# Reshaping a nanobody against ribosomal protein L14e

Our target is 50S ribosomal protein L14e: MLEPGRVVLKIAGREAGKYAVIVDTVKDNFVLITGPKSITGVKRRKCNIDHIEPTEHKFDVKQDVDDSSLENIWKSSGLIEKLEIKVPIKREFKKKEPVEKKKK

Our starting nanobody, numbered sequentially along the chain, is: EVQLVESGGGLVQPGGSLTLSCAASGFPFEYATMAWYRQAPGKKRELVAGINYYGSTEYMDSVKGRFTISRDNAKNSVYLQMNSLRAEDTAVYYCARIFAGGSPGTGTPDSWGQGTLVTVSS

A model of the two together, with the target as the first chain:
């Protein structure tokens, strides 16, 4: 149940209410999770199993799946919409109105 | 919109071969789990073969060694090579995407093509 690819809900801490994916098991009641941040807002980190609740959903992934691959798996899955995940807006340091200043 | 379009079905003699193709659009195909299902008249639709995003495959027992699923991500396509065909392989074959990136054996299809008929008859 708590296995790589399992979609979980964080139930404690400041990330409570956010979804994440288990990517590895760790000893002593910890798992390695990621949202990834770009999809769910949860950074890749160790997490105590008492702070998560597994969902019925599991991605079919390699062990050691990276955040970039998981981002695309989420986008191809239909699950973002079903779970009503609000994808975080990335802050860009580029201007919204790209006025081409000239030159050189 | 997700679209799956099968082709390659037809009439073939027992022992013959066919290649089915499925062209996909409307989603990031490279990261999807894809599968072929079939449905014979009066029977339930059943999984034939599936392939996940990194190329791991599953087959129903009766087709192992005869059918090969493959994908070409550059063409957004999945294929089913069917060899040593038998009368019991007669069915409409459907291309499907598996919901939530699940495995073909445990996941639920969320999108289907229109189907392509394969008839194996002498």
């Amino acid at each position: 149940m708590l296995e790589p690819g399992r979609v979980v809900l964080k139930i404690a801490g400041r990330e409570a209410g956010k979804y994440a994916v288990i990517v590895d098991t760790v000893k002593d009641n910890f798992v390695l999770i990621t949202g990834p941040k770009s999809i769910t807002g949860v950074k890749r980190r160790k997490c105590n199993i008492d702070h998560i609740e597994p969902t019925e959903h599991k991605f079919d992934v390699k062990q050691d799946v990276d955040d970039s691959s998981l981002e695309n798996i989420w986008k191809s899955s239909g699950l973002i919409e079903k779970l009503e995940i609000k994808v975080p807006i990335k802050r860009e340091f580029k201007k919204k109105e790209p006025v081409e200043k000239k030159k050189k | 919109e997700v679209q799956l379009v099968e082709s390659g079905g037809g009439l073939v003699q027992p022992g013959g071969s066919l290649t089915l193709s499925c062209a996909a659009s409307g989603f990031p195909f490279e990261y999807a789990t894809m599968a072929w299902y079939r449905q014979a008249p009066g029977k339930k639709r059943e999984l034939v073969a599936g392939i996940n995003y990194y190329g791991s495959t599953e087959y129903m027992d009766s087709v192992k060694g005869r059918f090969t699923i493959s994908r070409d991500n550059a063409k957004n396509s999945v294929y089913l090579q069917m060899n040593s065909l038998r009368a019991e392989d007669t069915a409409v074959y459907y291309c499907a995407r598996i919901f939530a990136g699940g495995s073909p054996g445990t996941g639920t299809p969320d999108s289907w093509g229109q189907g392509t008929l394969v008839t194996v008859s002498s």

Nothing here has been measured; every structure and every effect on binding is a model's prediction.

## 1. Y54W+A100V

Under Y54W+A100V, predicted binding is worse. In the parent sequence, our best design so far, Y54 rests against target V61 and K62, and A100 hydrogen-bonds to target S77, backbone to backbone. The mutant cannot be placed reliably, perhaps because of the added bulk at either site.

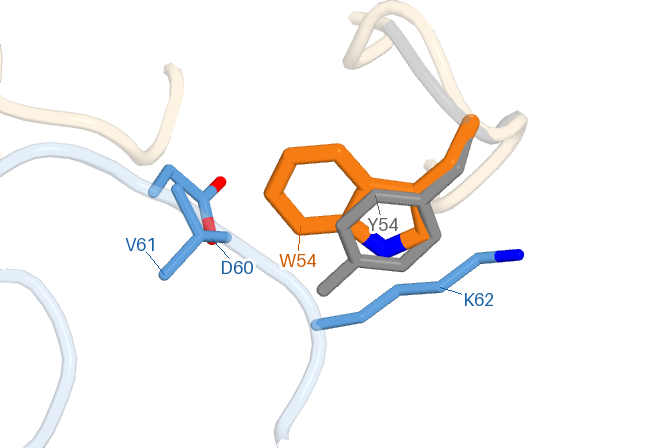
Y54W is overlaid on the earlier pose near target D60, V61 and K62, with the old side chain gray, the new one orange and target residues blue. Here and below, any dashes link polar atoms that lie close in one sampled model; the description keeps to bonds found in a majority of the models.

## 2. G101K

The G101K mutant, modelled with the target, seems a weaker binder. Our G101 shares a backbone hydrogen bond with target D60. You might expect lysine to suit an acidic neighbour, but no dependable pose emerges, so its long side chain may not fit.

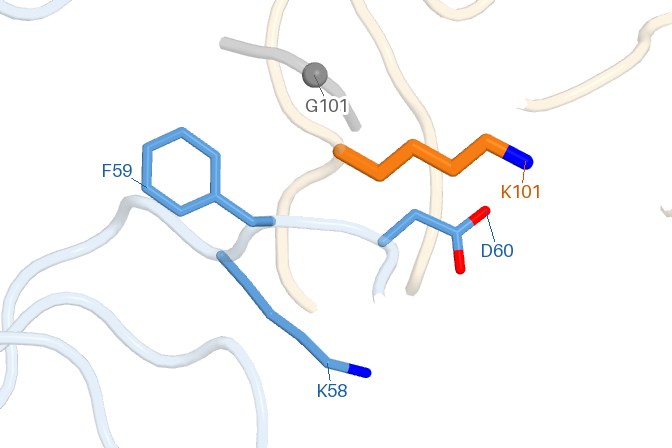
G101K is overlaid on the earlier pose near target K58, F59 and D60.

## 3. Y31L

Carrying Y31L, the binder is impaired in predicted binding. This CDR1 tyrosine lies against S69, N72 and I73 on a target helix, and its backbone hydrogen-bonds to target S76. Leucine leaves the pose uncertain, suggesting that a hydrophobic side chain alone is not enough.

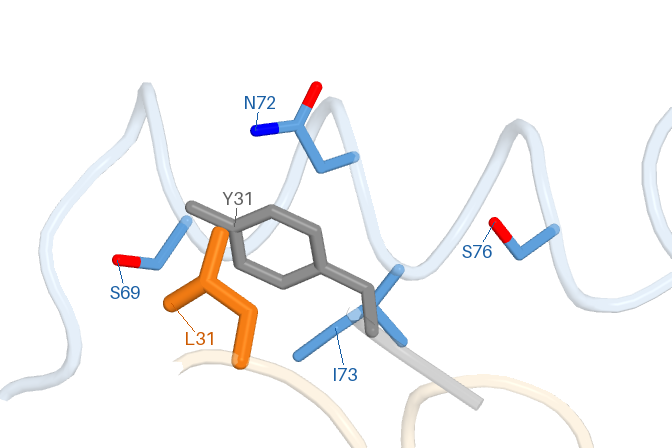
Y31L is shown with target S69, N72, I73 and S76.

## 4. A100G+G102R

The A100G+G102R mutant is predicted to bind more tightly than the parent sequence. In CDR3, G100 keeps the backbone bond to target S77. Where G102 only grazes target K58 and D60, arginine reaches the backbone of target E56 and hydrogen-bonds to it. Our Y53 also gains a bond to the backbone of target K62.

These gains may outweigh bringing a positive charge near target R6, though we cannot separate the two changes. We carry both forward.

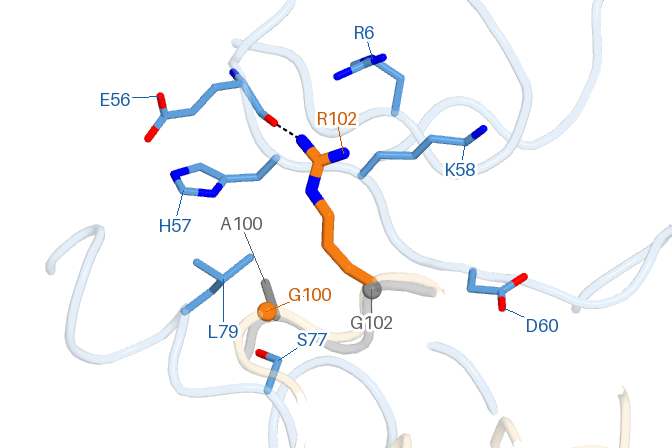
A100G+G102R is shown with target residues including R6, E56 and S77.

## 5. P28T+S103F

Under P28T+S103F, computed binding is far worse. Our P28 leans on target K75 and S76, and S103 on target D60, while the mutant finds no convincing position. Losing proline's rigidity could be responsible, as could crowding the aspartate with a ring.

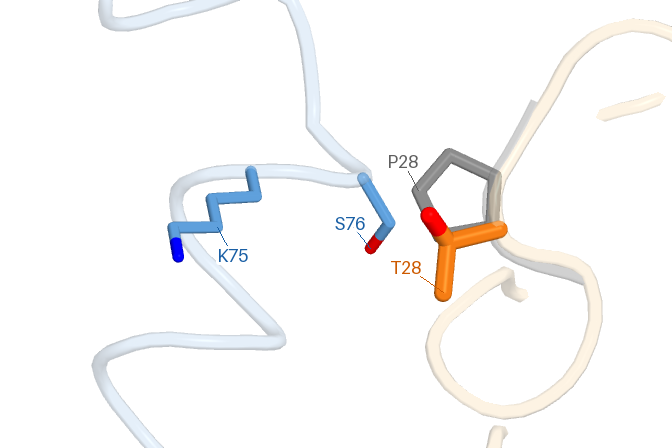
P28T is overlaid on the earlier pose near target K75 and S76.

## 6. G105R

Modelled in the complex, G105R seems about the same as a binder. Neither glycine nor arginine makes lasting contact with the target here, so we keep the parent sequence.

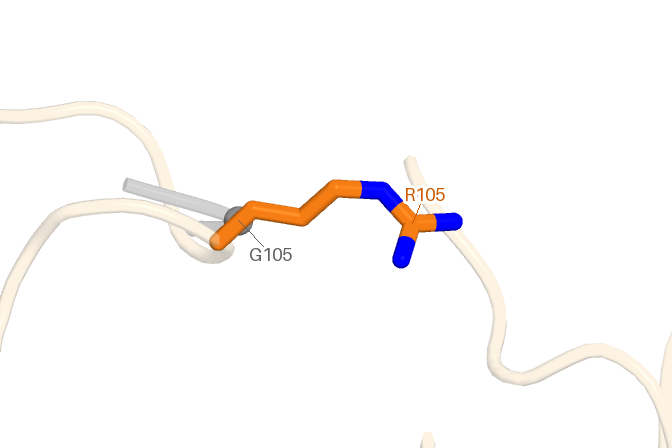
G105R is shown with no target residue close enough to draw.

## 7. Y54D+G100Q

Carrying Y54D+G100Q, the binder is predicted to be severely impaired. Our Y54 contacts target V61 and K62 and bonds to the valine's backbone, while G100 bonds to target S77. The mutant's contacts are uncertain, but glutamine may obstruct that close backbone approach, or aspartate may be a poor neighbour for valine.

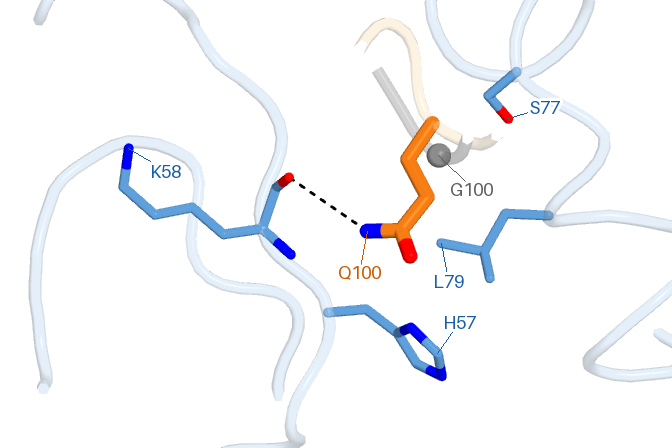
G100Q is shown with target H57, K58, S77 and L79.

## 8. Y31F+F99Y

The Y31F+F99Y mutant is expected to bind far less tightly than the parent sequence. One hydroxyl leaves the ring against target S69, N72 and I73; another joins the ring against target G78, L79 and K82. No reliable pose remains, and we cannot tell which change matters more.

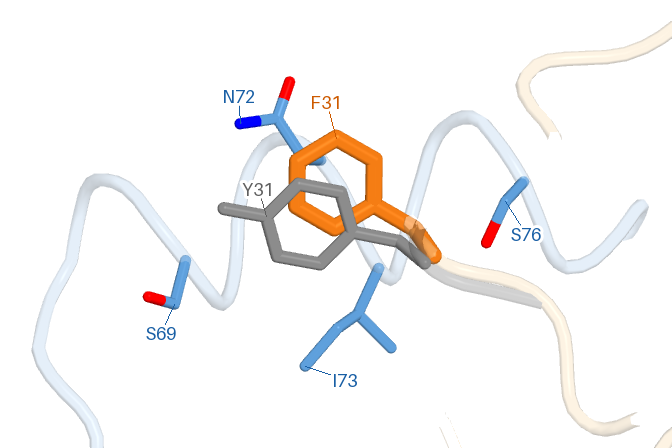
Y31F is overlaid on the earlier pose near target S69, N72, I73 and S76.

## 9. G101Y+S103G

Under G101Y+S103G, predicted binding is much worse. Both original residues meet target D60, G101 through a backbone bond and S103 through packing. The mutant's placement is unresolved; the ring may crowd the interface, or the new glycine may loosen the loop.

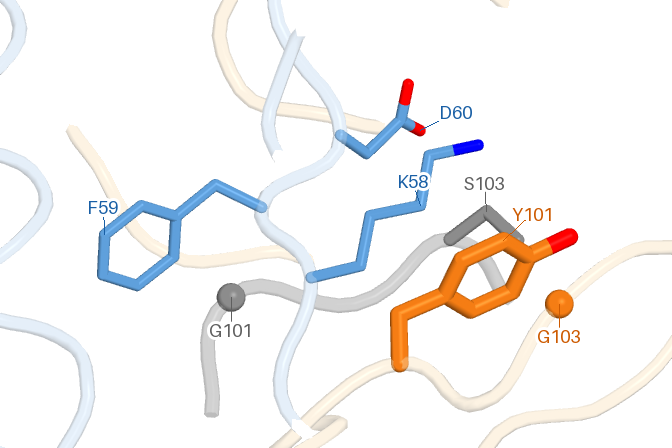
G101Y+S103G is overlaid on the earlier pose near target K58, F59 and D60.

## 10. G101Y

G101Y alone, modelled with the target, seems a far weaker binder. Even with our S103 intact, there is no trustworthy pose in which to find the bond to target D60. So tyrosine is enough to do the damage, plausibly through its size.

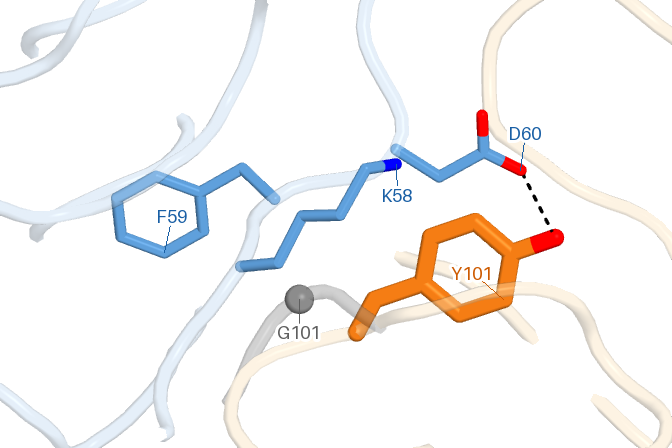
G101Y is shown with target K58, F59 and D60.

## 11. Y31N

Carrying Y31N, the binder is greatly impaired in computed binding. Tyrosine's contact with target S69, N72 and I73 gives way to an uncertain pose. With both leucine and asparagine falling short, we can infer that this helix favors a broad aromatic side chain.

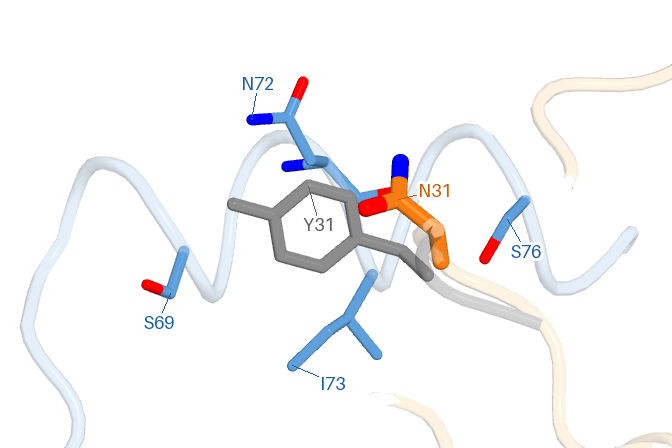
Y31N is overlaid on the earlier pose near target S69, N72, I73 and S76.

## 12. F99I+P104G

The F99I+P104G mutant is predicted to bind much less tightly than the parent sequence. Isoleucine touches target S77 and L79, giving up phenylalanine's contacts with G78 and K82, and our position 104 loses its faint contact with target D60.

Notice the neighbours, too. Our G100 loses its bond to target S77, and G101 switches its backbone bond from target D60 to K58. The loop appears to slip, and either change could be the cause.

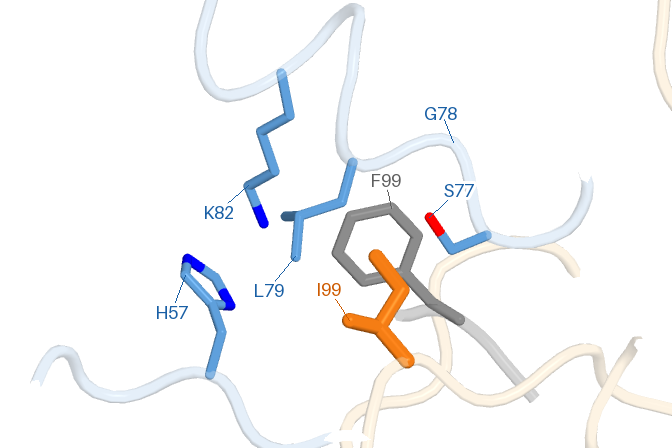
F99I is shown with target H57, S77, G78, L79 and K82.

## 13. Y53W

Under Y53W, modelled binding is far worse. This CDR2 tyrosine nestles against target V61 and I73 and hydrogen-bonds to the backbone of target K62. Tryptophan yields no clear pose, probably because its larger ring system cannot reproduce that fit.

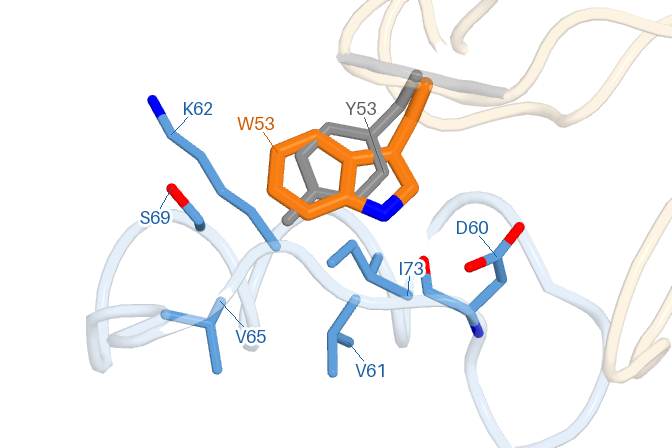
Y53W is overlaid on the earlier pose near target residues including V61, K62 and I73.

## 14. Y54A+G101N

The Y54A+G101N mutant, modelled in the complex, seems a stronger binder. Alanine gives up the contacts with target V61 and K62, and our Y53 loses its bond to target K62. But N101 keeps the backbone bond to target D60, settles against target F59, I73 and S77, and hydrogen-bonds to target S76 and the I73 backbone.

A compact amide may fit where lysine and tyrosine do not, although neither change is tested alone. Both join the parent sequence.

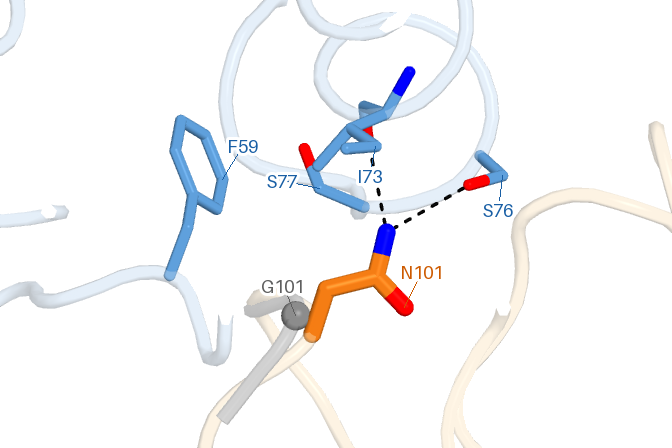
G101N is shown with target F59, I73, S76 and S77.

## 15. P28T+G100D

Carrying P28T+G100D, the binder suffers a large predicted loss. In the parent sequence, P28 meets target K75 and S76, and G100 bonds to target S77; the mutant has no settled placement. Aspartate may be hard to accommodate so near the target's backbone, but losing proline may also contribute.

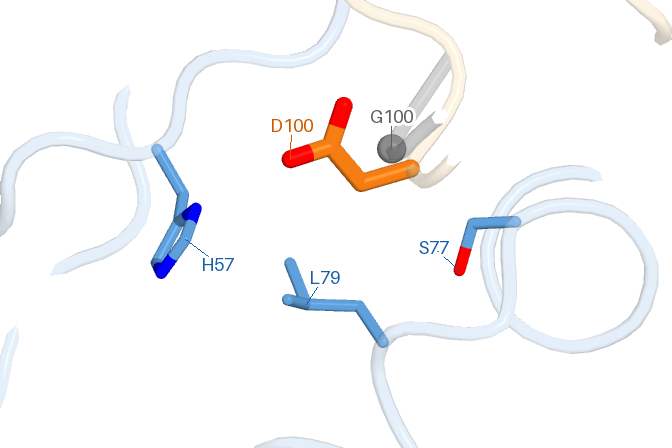
G100D is shown with target H57, S77 and L79.

## 16. A32Q

The A32Q mutant is predicted to bind more tightly than the parent sequence. Both residues only brush target S76, while our P28 and N101 lose their packing against target S76 and S77, respectively. The contacts do not explain this gain. We keep the change.

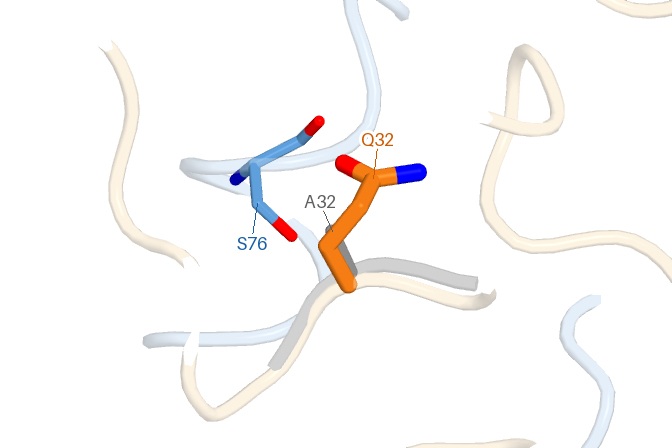
A32Q is shown with target S76.

## What this target wants

Our best design carries A32Q+Y54A+A100G+G101N+G102R. It has a confidently modelled interface and is predicted to bind far better than the starting nanobody.

Here is its sequence: EVQLVESGGGLVQPGGSLTLSCAASGFPFEYQTMAWYRQAPGKKRELVAGINYAGSTEYMDSVKGRFTISRDNAKNSVYLQMNSLRAEDTAVYYCARIFGNRSPGTGTPDSWGQGTLVTVSS

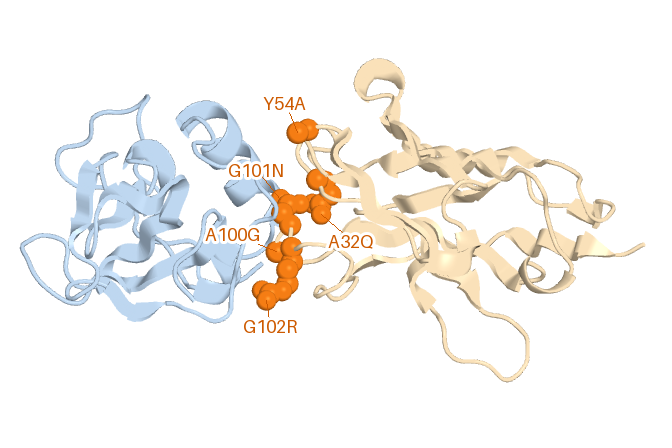
The final complex shows the target in pale blue and the binder in pale orange, with side chains that differ from the start as orange spheres.

So what do we take away? The predictions favor specific aromatic residues on the binder: Y31 against the target helix at S69, N72 and I73, Y53 against target V61 and I73, and F99 against target G78, L79 and K82.

They also favor a closely fitting, hydrogen-bonded CDR3, though its gains come from paired changes. That means a tiny residue at 100 beside target S77, a compact amide at 101 engaging target D60, I73 and S76, and arginine at 102 reaching the backbone of target E56. Our small polar N52 and S103 sit against target D60. Glutamine is favored at binder position 32 for unclear reasons, and the ring at 54 is dispensable, at least alongside N101.

Finally, the predictions advise against leucine or asparagine at binder position 31, tryptophan at 53, and lysine or tyrosine at 101. Less certainly, since the evidence comes only from pairs, they discourage anything larger than alanine at 100 and replacing the binder's P28, F99 or S103.